An arginine on a loop of the target, a DUF4440 domain-containing protein, offers its charged side chain to any binder at this site. The site also takes in a helix bearing a lysine and aliphatic residues, and strands with both polar and hydrophobic side chains.

Target sequence: MNNINPYFNELDEIHVEIEALFNGSADEGALQRIMARFAPQFTLVMTSGIALDHAGVREIFSKLHGARPGSQITIRDKEIVAEYPSAAVVKYREYQRDGAGNANVRRSTAVMDLDAHGKVTWRHLQETFCSE

Starting minibinder, 66 residues: DALEEFLEKFSDKELIAIYNLAERAMKENRDAMKAAGGKGSPAAQALDRFLQKVIGTILYILAKRP

Folding the sequences together gives this model.
């Protein structure tokens, strides 16, 4: 990917790794790499409204490793909602397709930090199921 | 809550299977609602809310188990 926006690049990169984890093609370091992208104080509000912390998200990814064979994730419509010197609020759509091509769609808003080394970390994520 | 109490009786493997079925059912129900003009019947809307709750509750249970 040649996107020079670090937030948009992170949206693409993390989902490539999550897709591989879900479909079982990921290498043994994938979970650790995925979790390192989240701040220790990361929180997620799931589509149901239930909240998870960093440890809960780790357990979900660990348990869903290989649990969705043939699944694919596509990220579209990335947009900066607000940008600051070392942080941004971004929004995007996430398509998760099963092996039959059927997809659910989520609209997501993320709070992301940018550190002094140019590394993006996820501070908070909220997602809502939607139709296309 | 009764749904969480019921779902807690299943193993992680069983919960993952139910999660995948619920996600498939939700996709199918949403496709049907879109074909009918985007809102669907009150019954289809209630099914959608129930399936979202099932999915979220399963993920919550999985997240808190060691």
């Amino acid at each position: 990917m040649n996107n020079i926006n670090p937030y948009f690049n992170e949206l693409d990169e993390i989902h490539v790794e999550i897709e591989a984890l879900f479909n079982g093609s990921a290498d043994e370091g994938a979970l650790q790499r995925i979790m390192a992208r989240f701040a220790p104080q990361f929180t997620l509000v799931m589509t149901s409204g239930i909240a998870l912390d960093h440890a809960g998200v780790r357990e979900i990814f660990s348990k869903l490793h290989g649990a969705r064979p043939g699944s694919q994730i596509t990220i579209r419509d990335k947009e900066i909602v607000a940008e600051y010197p070392s942080a941004a609020v971004v929004k995007y759509r996430e398509y998760q397709r099963d092996g039959a091509g059927n997809a659910n769609v989520r609209r997501s808003t993320a709070v992301m930090d940018l550190d002094a080394h140019g590394k993006v970390t996820w501070r908070h994520l909220q997602e809502t199921f939607c139709s296309e | 809550d009764a749904l969480e109490e019921f779902l807690e009786k299943f193993s992680d493997k069983e919960l993952i299977a139910i999660y995948n079925l619920a996600e498939r059912a939700m996709k199918e129900n949403r496709d049907a609602m879109k074909a009918a003009g985007g809102k669907g019947s009150p019954a289809a809307q209630a099914l959608d809310r129930f399936l979202q709750k099932v999915i979220g509750t399963i993920l919550y249970i999985l997240a808190k188990r060691p």

The binder's second helix runs from target Lys63 past that arginine, Arg68, to Phe129, while its third helix covers target Met46, Ile50 and Ile60. Every structure and binding outcome here is computed, not measured. Each mutant is compared with the parent, the best design up to that point.

With Asp12 to Phe, Lys27 to Arg and Leu59 to Phe, the binder's predicted hold on the target is far weaker. In the parent's second helix, Asp12 forms a salt bridge with target Lys63 and Lys27 rests against target Asn102 and Ala103. Leu59, in the third, meets target Met46 and Ile60. The mutant cannot be placed reliably, so the lost charge pair and added bulk are only possible causes.

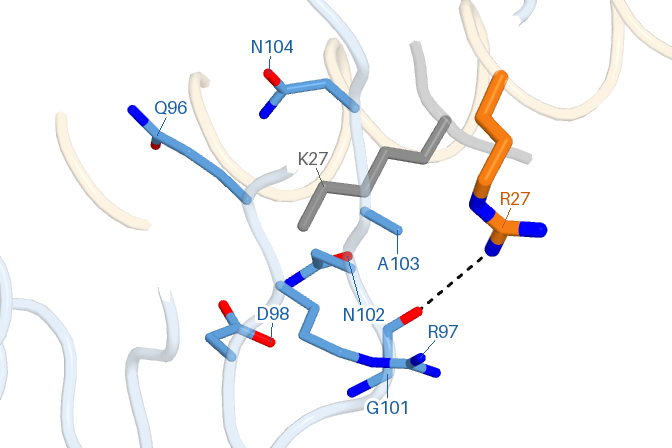
Lys27 to Arg, with the old side chain gray, the new one orange and target residues, including Asp98, Asn102 and Ala103, blue. Here and below, any dashes link polar atoms that lie close in one sampled model; a bond that most other predictions lack is treated as absent in the text.

Replacing Asp12 with Ala, Lys27 with Gln and Leu62 with Glu sharply worsens predicted affinity. The parent's third-helix Leu62 lies against target Lys63 and hydrogen-bonds to it through the backbone. No dependable binding mode emerges, but disturbing both Asp12 and Leu62 plausibly loosens the grip on that lysine.

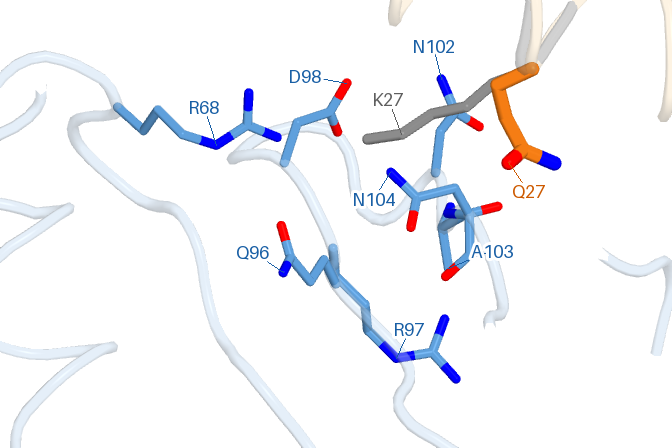
Lys27 to Gln, overlaid on the parent's pose, near target Arg68, Asn102 and Ala103.

For this binder, Met26 to Leu with Asp31 to Glu is predicted to be about neutral, and the parent stays. Both lie in the second helix. Leucine takes over methionine's contact with target Phe129, and neither acid at position 31 engages the target consistently. Binder Glu23 still hydrogen-bonds to target Asn104, now by way of the backbone.

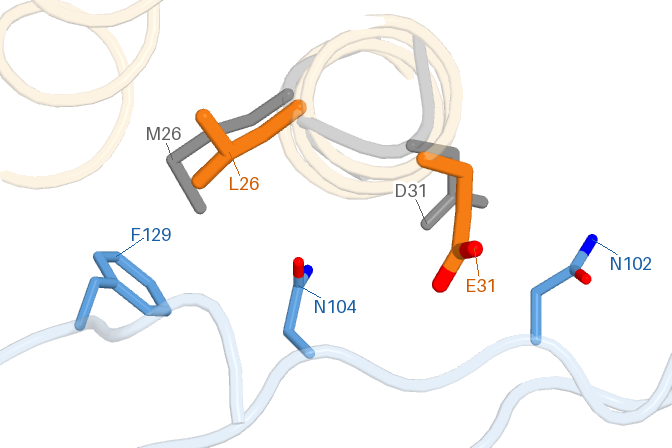
Met26 to Leu and Asp31 to Glu, with target Asn102, Asn104 and Phe129.

Computationally, the mutant carrying Ile16 to Met and Tyr19 to Ile binds much less favorably than the parent. On the parent's second helix, Ile16 touches target Leu64 and Tyr19 lies along target Arg68. An aromatic ring suits arginine's flat charged group, which may matter here, though the mutant's placement is too uncertain to tell.

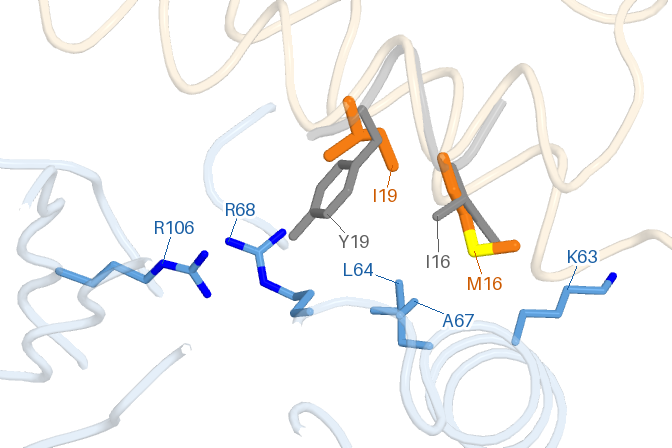
Ile16 to Met and Tyr19 to Ile, near target Lys63, Leu64 and Arg68.

The mutant with Arg24 to Met, Lys27 to Leu and Arg65 to Leu shows much poorer predicted binding. Second-helix position 24 loses its salt bridge to target Asp98, and loop position 65 trades a backbone hydrogen bond with target Lys63 for a faint touch on target Glu59. Binder Glu23 also loses its pairing with target Arg106. Leu27 keeps the old packing and adds target Asn104, so the missing polar links are a plausible cause.

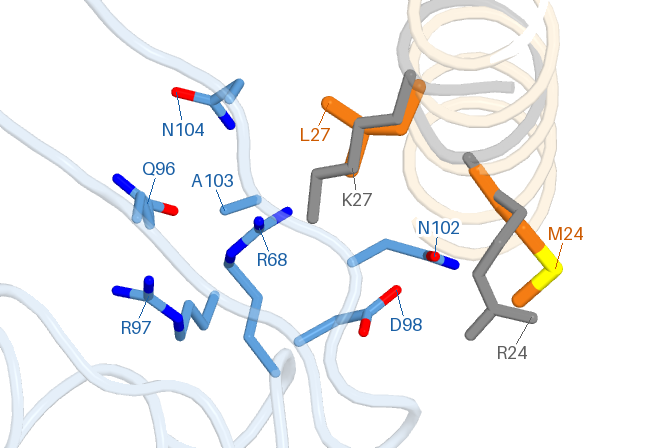
Lys27 to Leu and Arg24 to Met, near target Asp98, Asn102 and Asn104.

The short version for Ile16 to Asp, Lys34 to Tyr and Gln52 to Leu: likely much worse binding. In the parent, second-helix Lys34 grazes target Glu132 and third-helix Gln52 leans on target Phe129. The model settles on no clear arrangement, but a carboxylate at position 16 would be a poor partner for target Leu64.

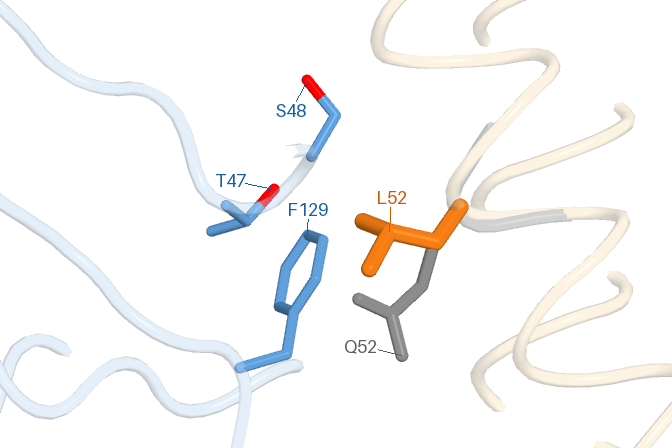
Gln52 to Leu, overlaid on the parent's pose, with target Thr47, Ser48 and Phe129.

With Glu23 to Asn, Asp31 to Arg and Ala63 to Lys, the modelled hold is far weaker. The parent's second-helix Glu23 pairs with target Arg68 and Arg106, and its third-helix Ala63 nestles against target Leu52, Gly56 and Ile60. Removing that charge or crowding that spot could each hurt, though there is no trustworthy complex to check.

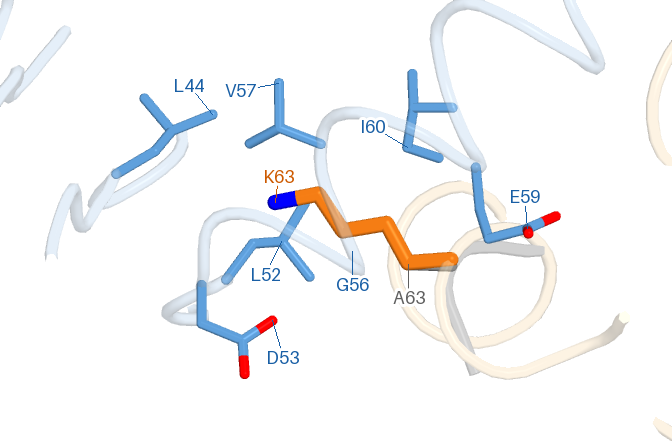
Ala63 to Lys, overlaid on the parent's pose, near target Leu52, Gly56 and Ile60.

On making Glu23 to Asp, Arg30 to Gln and Thr57 to Asn, predicted affinity improves, and this mutant becomes the parent. The shorter Asp23 keeps the salt bridge to target Arg68 but releases target Arg106 and Asn104. Further along the helix, Gln30 hydrogen-bonds to that Asn104, replacing arginine's contacts with target Phe129 and the Cys130 backbone. Third-helix position 57 still only brushes target Ile50, and binder Lys27 gains target Gln96. Shorter side chains may fit this face better, but no replacement is isolated.

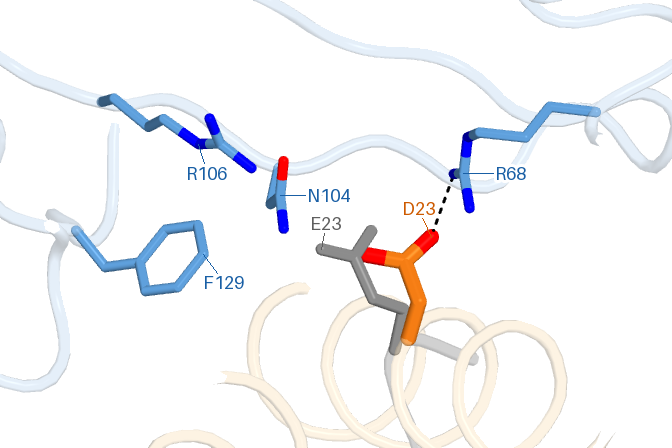
Glu23 to Asp, with target Arg68, Asn104, Arg106 and Phe129.

Together, Lys27 to Met, Gly56 to Tyr and Leu62 to Asp are predicted to hinder binding severely. Methionine would remove a positive charge near target Arg68, but tyrosine adds bulk where third-helix Gly56 skims target Met46, Ser48 and Ile50, and aspartate replaces the leucine lying against target Lys63. With the mutant's position unresolved, crowding and lost packing remain guesses.

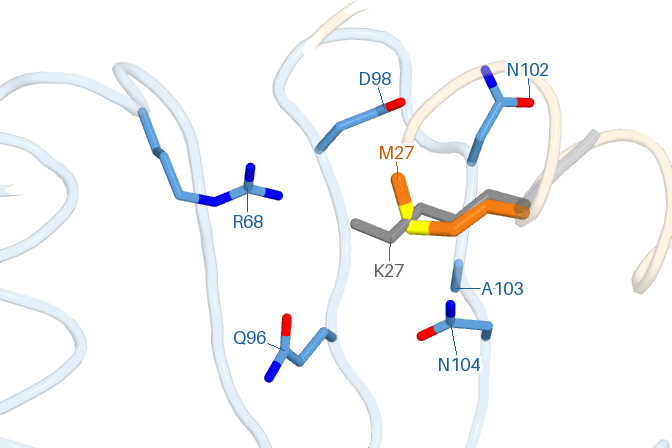
Lys27 to Met, overlaid on the parent's pose, near target Arg68, Gln96 and Asn102.

Computationally, the binder carrying Gly38 to Ser, Tyr60 to Ile and Ala63 to Glu compares very unfavorably with the parent. It docks differently: third-helix position 60 moves from target Ile50 to Lys63 and Leu64, Glu63 pairs with target Arg106, and loop position 38 loses its slight touch on target Ser131. As with the earlier lysine, a long charged side chain may not fit where Ala63 sits.

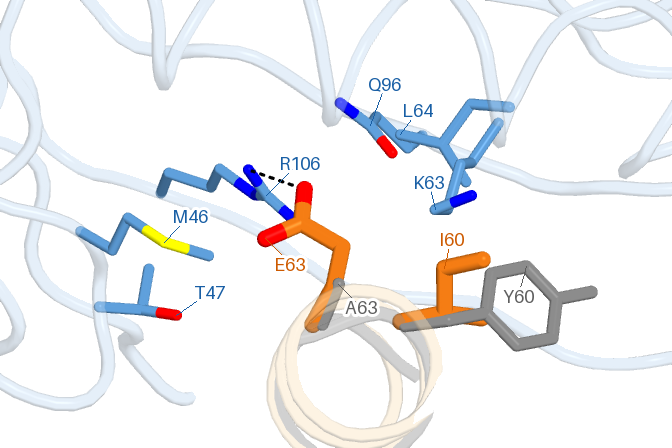
Ala63 to Glu and Tyr60 to Ile, with the parent overlaid on the new pose, near target Lys63, Leu64 and Arg106.

The mutant with Ile18 to Leu and Glu28 to Arg shows better predicted binding, and both second-helix replacements carry forward. Position 18 has no lasting target contact before or after, and position 28 only grazes target Asn102 either way. The contacts do not explain the gain.

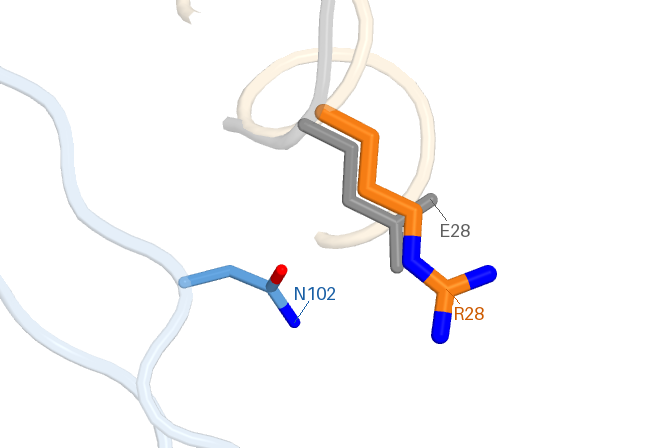
Glu28 to Arg beside target Asn102.

In short, Asn20 to Ser, Asp23 to Glu and Asn57 to Thr are expected to make binding much worse. Serine loses the hydrogen bonds that second-helix Asn20 makes to target Arg68 and the Ala67 backbone, and binder Tyr19 comes off target Leu64 and Arg68. Position 57 stays marginal. Glu23 regains target Arg106 and binder Lys34 pairs with target Glu132, but these salt bridges apparently cannot make up for the losses around the loop.

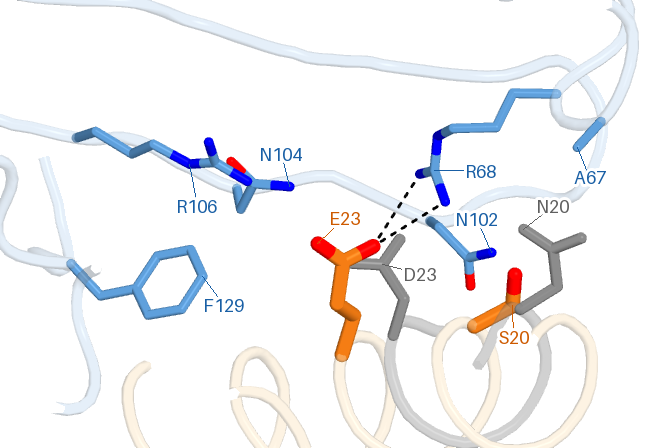
Asp23 to Glu and Asn20 to Ser, near target Ala67, Arg68 and Arg106.

With Tyr19 to Ala and Tyr60 to Leu, the computed hold is far weaker. The parent's Tyr19 covers target Leu64 and Arg68, and its Tyr60 covers target Ile50. No reliable docking results. Lost aromatic surface is a reasonable explanation, though neither ring can be singled out.

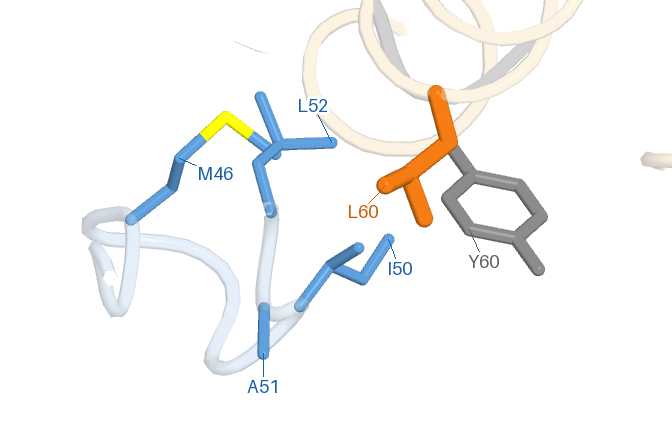
Tyr60 to Leu, overlaid on the parent's pose, near target Met46, Ile50 and Leu52.

After Ile16 to Trp, Asn20 to Val and Leu59 to Tyr, predicted affinity falls steeply. Valine cannot make asparagine's side-chain hydrogen bonds to the target loop, and the large rings may overfill the spaces beside target Leu64 and Ile60. This is inferred from the parent, since the mutant's geometry is uncertain.

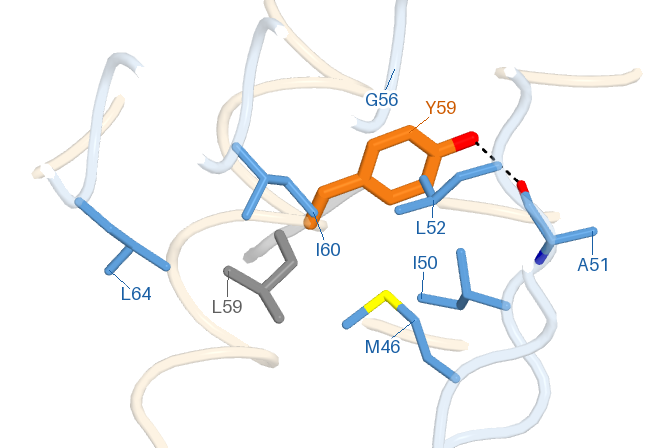
Leu59 to Tyr, near target Met46, Ile60 and Leu64.

For this binder, Gln30 to Asn with Leu59 to Ala greatly hinders modelled binding. Asn30 loses the hydrogen bond to target Asn104, and Ala59 keeps target Met46 but no longer reaches Ile60. Binder Ile16 and Tyr19 slip off target Leu64 and Arg68 respectively, although Lys27 gains target Arg97. Both new side chains seem too short for their roles.

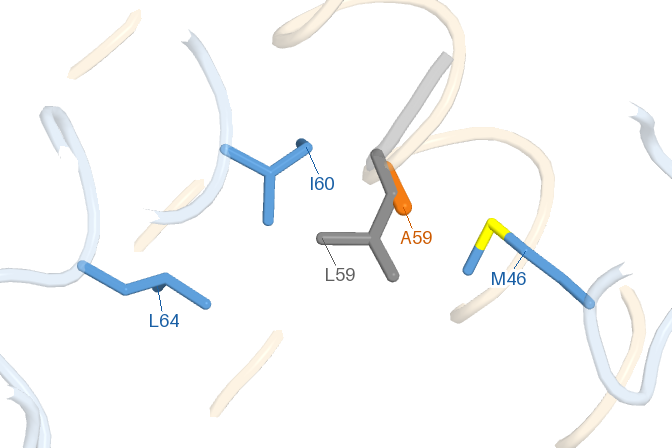
Leu59 to Ala, with target Met46, Ile60 and Leu64.

Computationally, the mutant carrying Glu4 to Arg, Met26 to Leu and Asp31 to Glu binds more favorably than the parent and is kept. First-helix Arg4 newly brushes target Ile50, and Leu26 stays on target Phe129. Where Asp31 hardly reached target Ala103, the longer Glu31 hydrogen-bonds to its backbone and rests on target Asn102. Binder Lys27 adds target Arg97, and Gln30 adds target Phe129. The same replacements at 26 and 31 were neutral earlier, so the gain may depend on Arg4 or on the changes adopted in between.

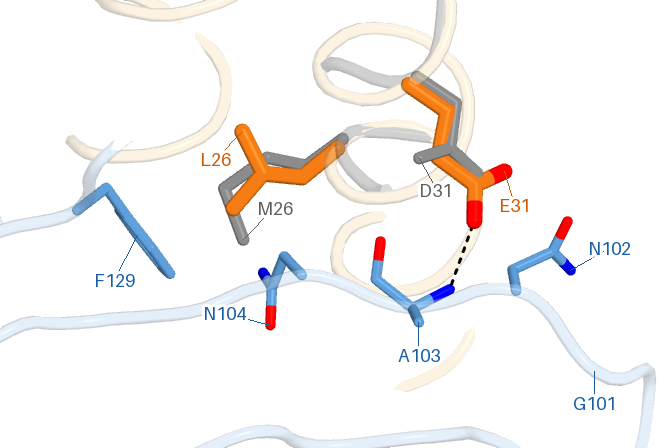
Met26 to Leu and Asp31 to Glu, near target Asn102, Ala103 and Phe129.

That mutant is the best design overall: DALREFLEKFSDKELIALYNLADRALKRNQEAMKAAGGKGSPAAQALDRFLQKVIGNILYILAKRP

It carries Glu4 to Arg, Ile18 to Leu, Glu23 to Asp, Met26 to Leu, Glu28 to Arg, Arg30 to Gln, Asp31 to Glu and Thr57 to Asn. Its interface is modelled with confidence, and its predicted binding is far better than the starting design's.

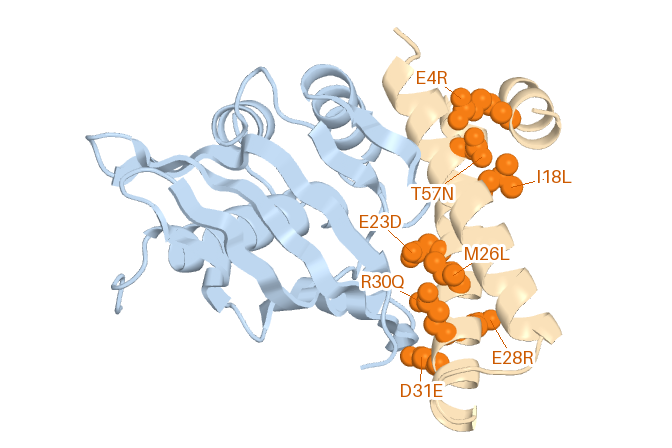
The final complex, with the target pale blue, the binder pale orange and side chains that differ from the start as orange spheres.

The predictions favor a binder that surrounds target Arg68 with an aromatic ring at position 19, a hydrogen-bonding amide at 20 and a short acid at 23. Target Lys63 and Leu64 are best served by an acid at binder position 12 and aliphatic side chains at 16 and 62, with backbone hydrogen bonds from 62 and 65. The hydrophobic patch of target Met46, Ile50 and Ile60 suits leucine at 59, tyrosine at 60 and a small residue at 63. Along target Asn102 to Asn104 and Phe129, the favored binder has a hydrophobic residue at 26, lysine at 27, and polar side chains long enough to hydrogen-bond at 30 and 31.

Because replacements come in groups, the warnings are inferences. The predictions disfavor aromatic or very small residues at binder position 59, bulk at 56, charges at 16, 62 or 63, and giving up the hydrogen bonds to the target's Arg68 loop for salt bridges elsewhere.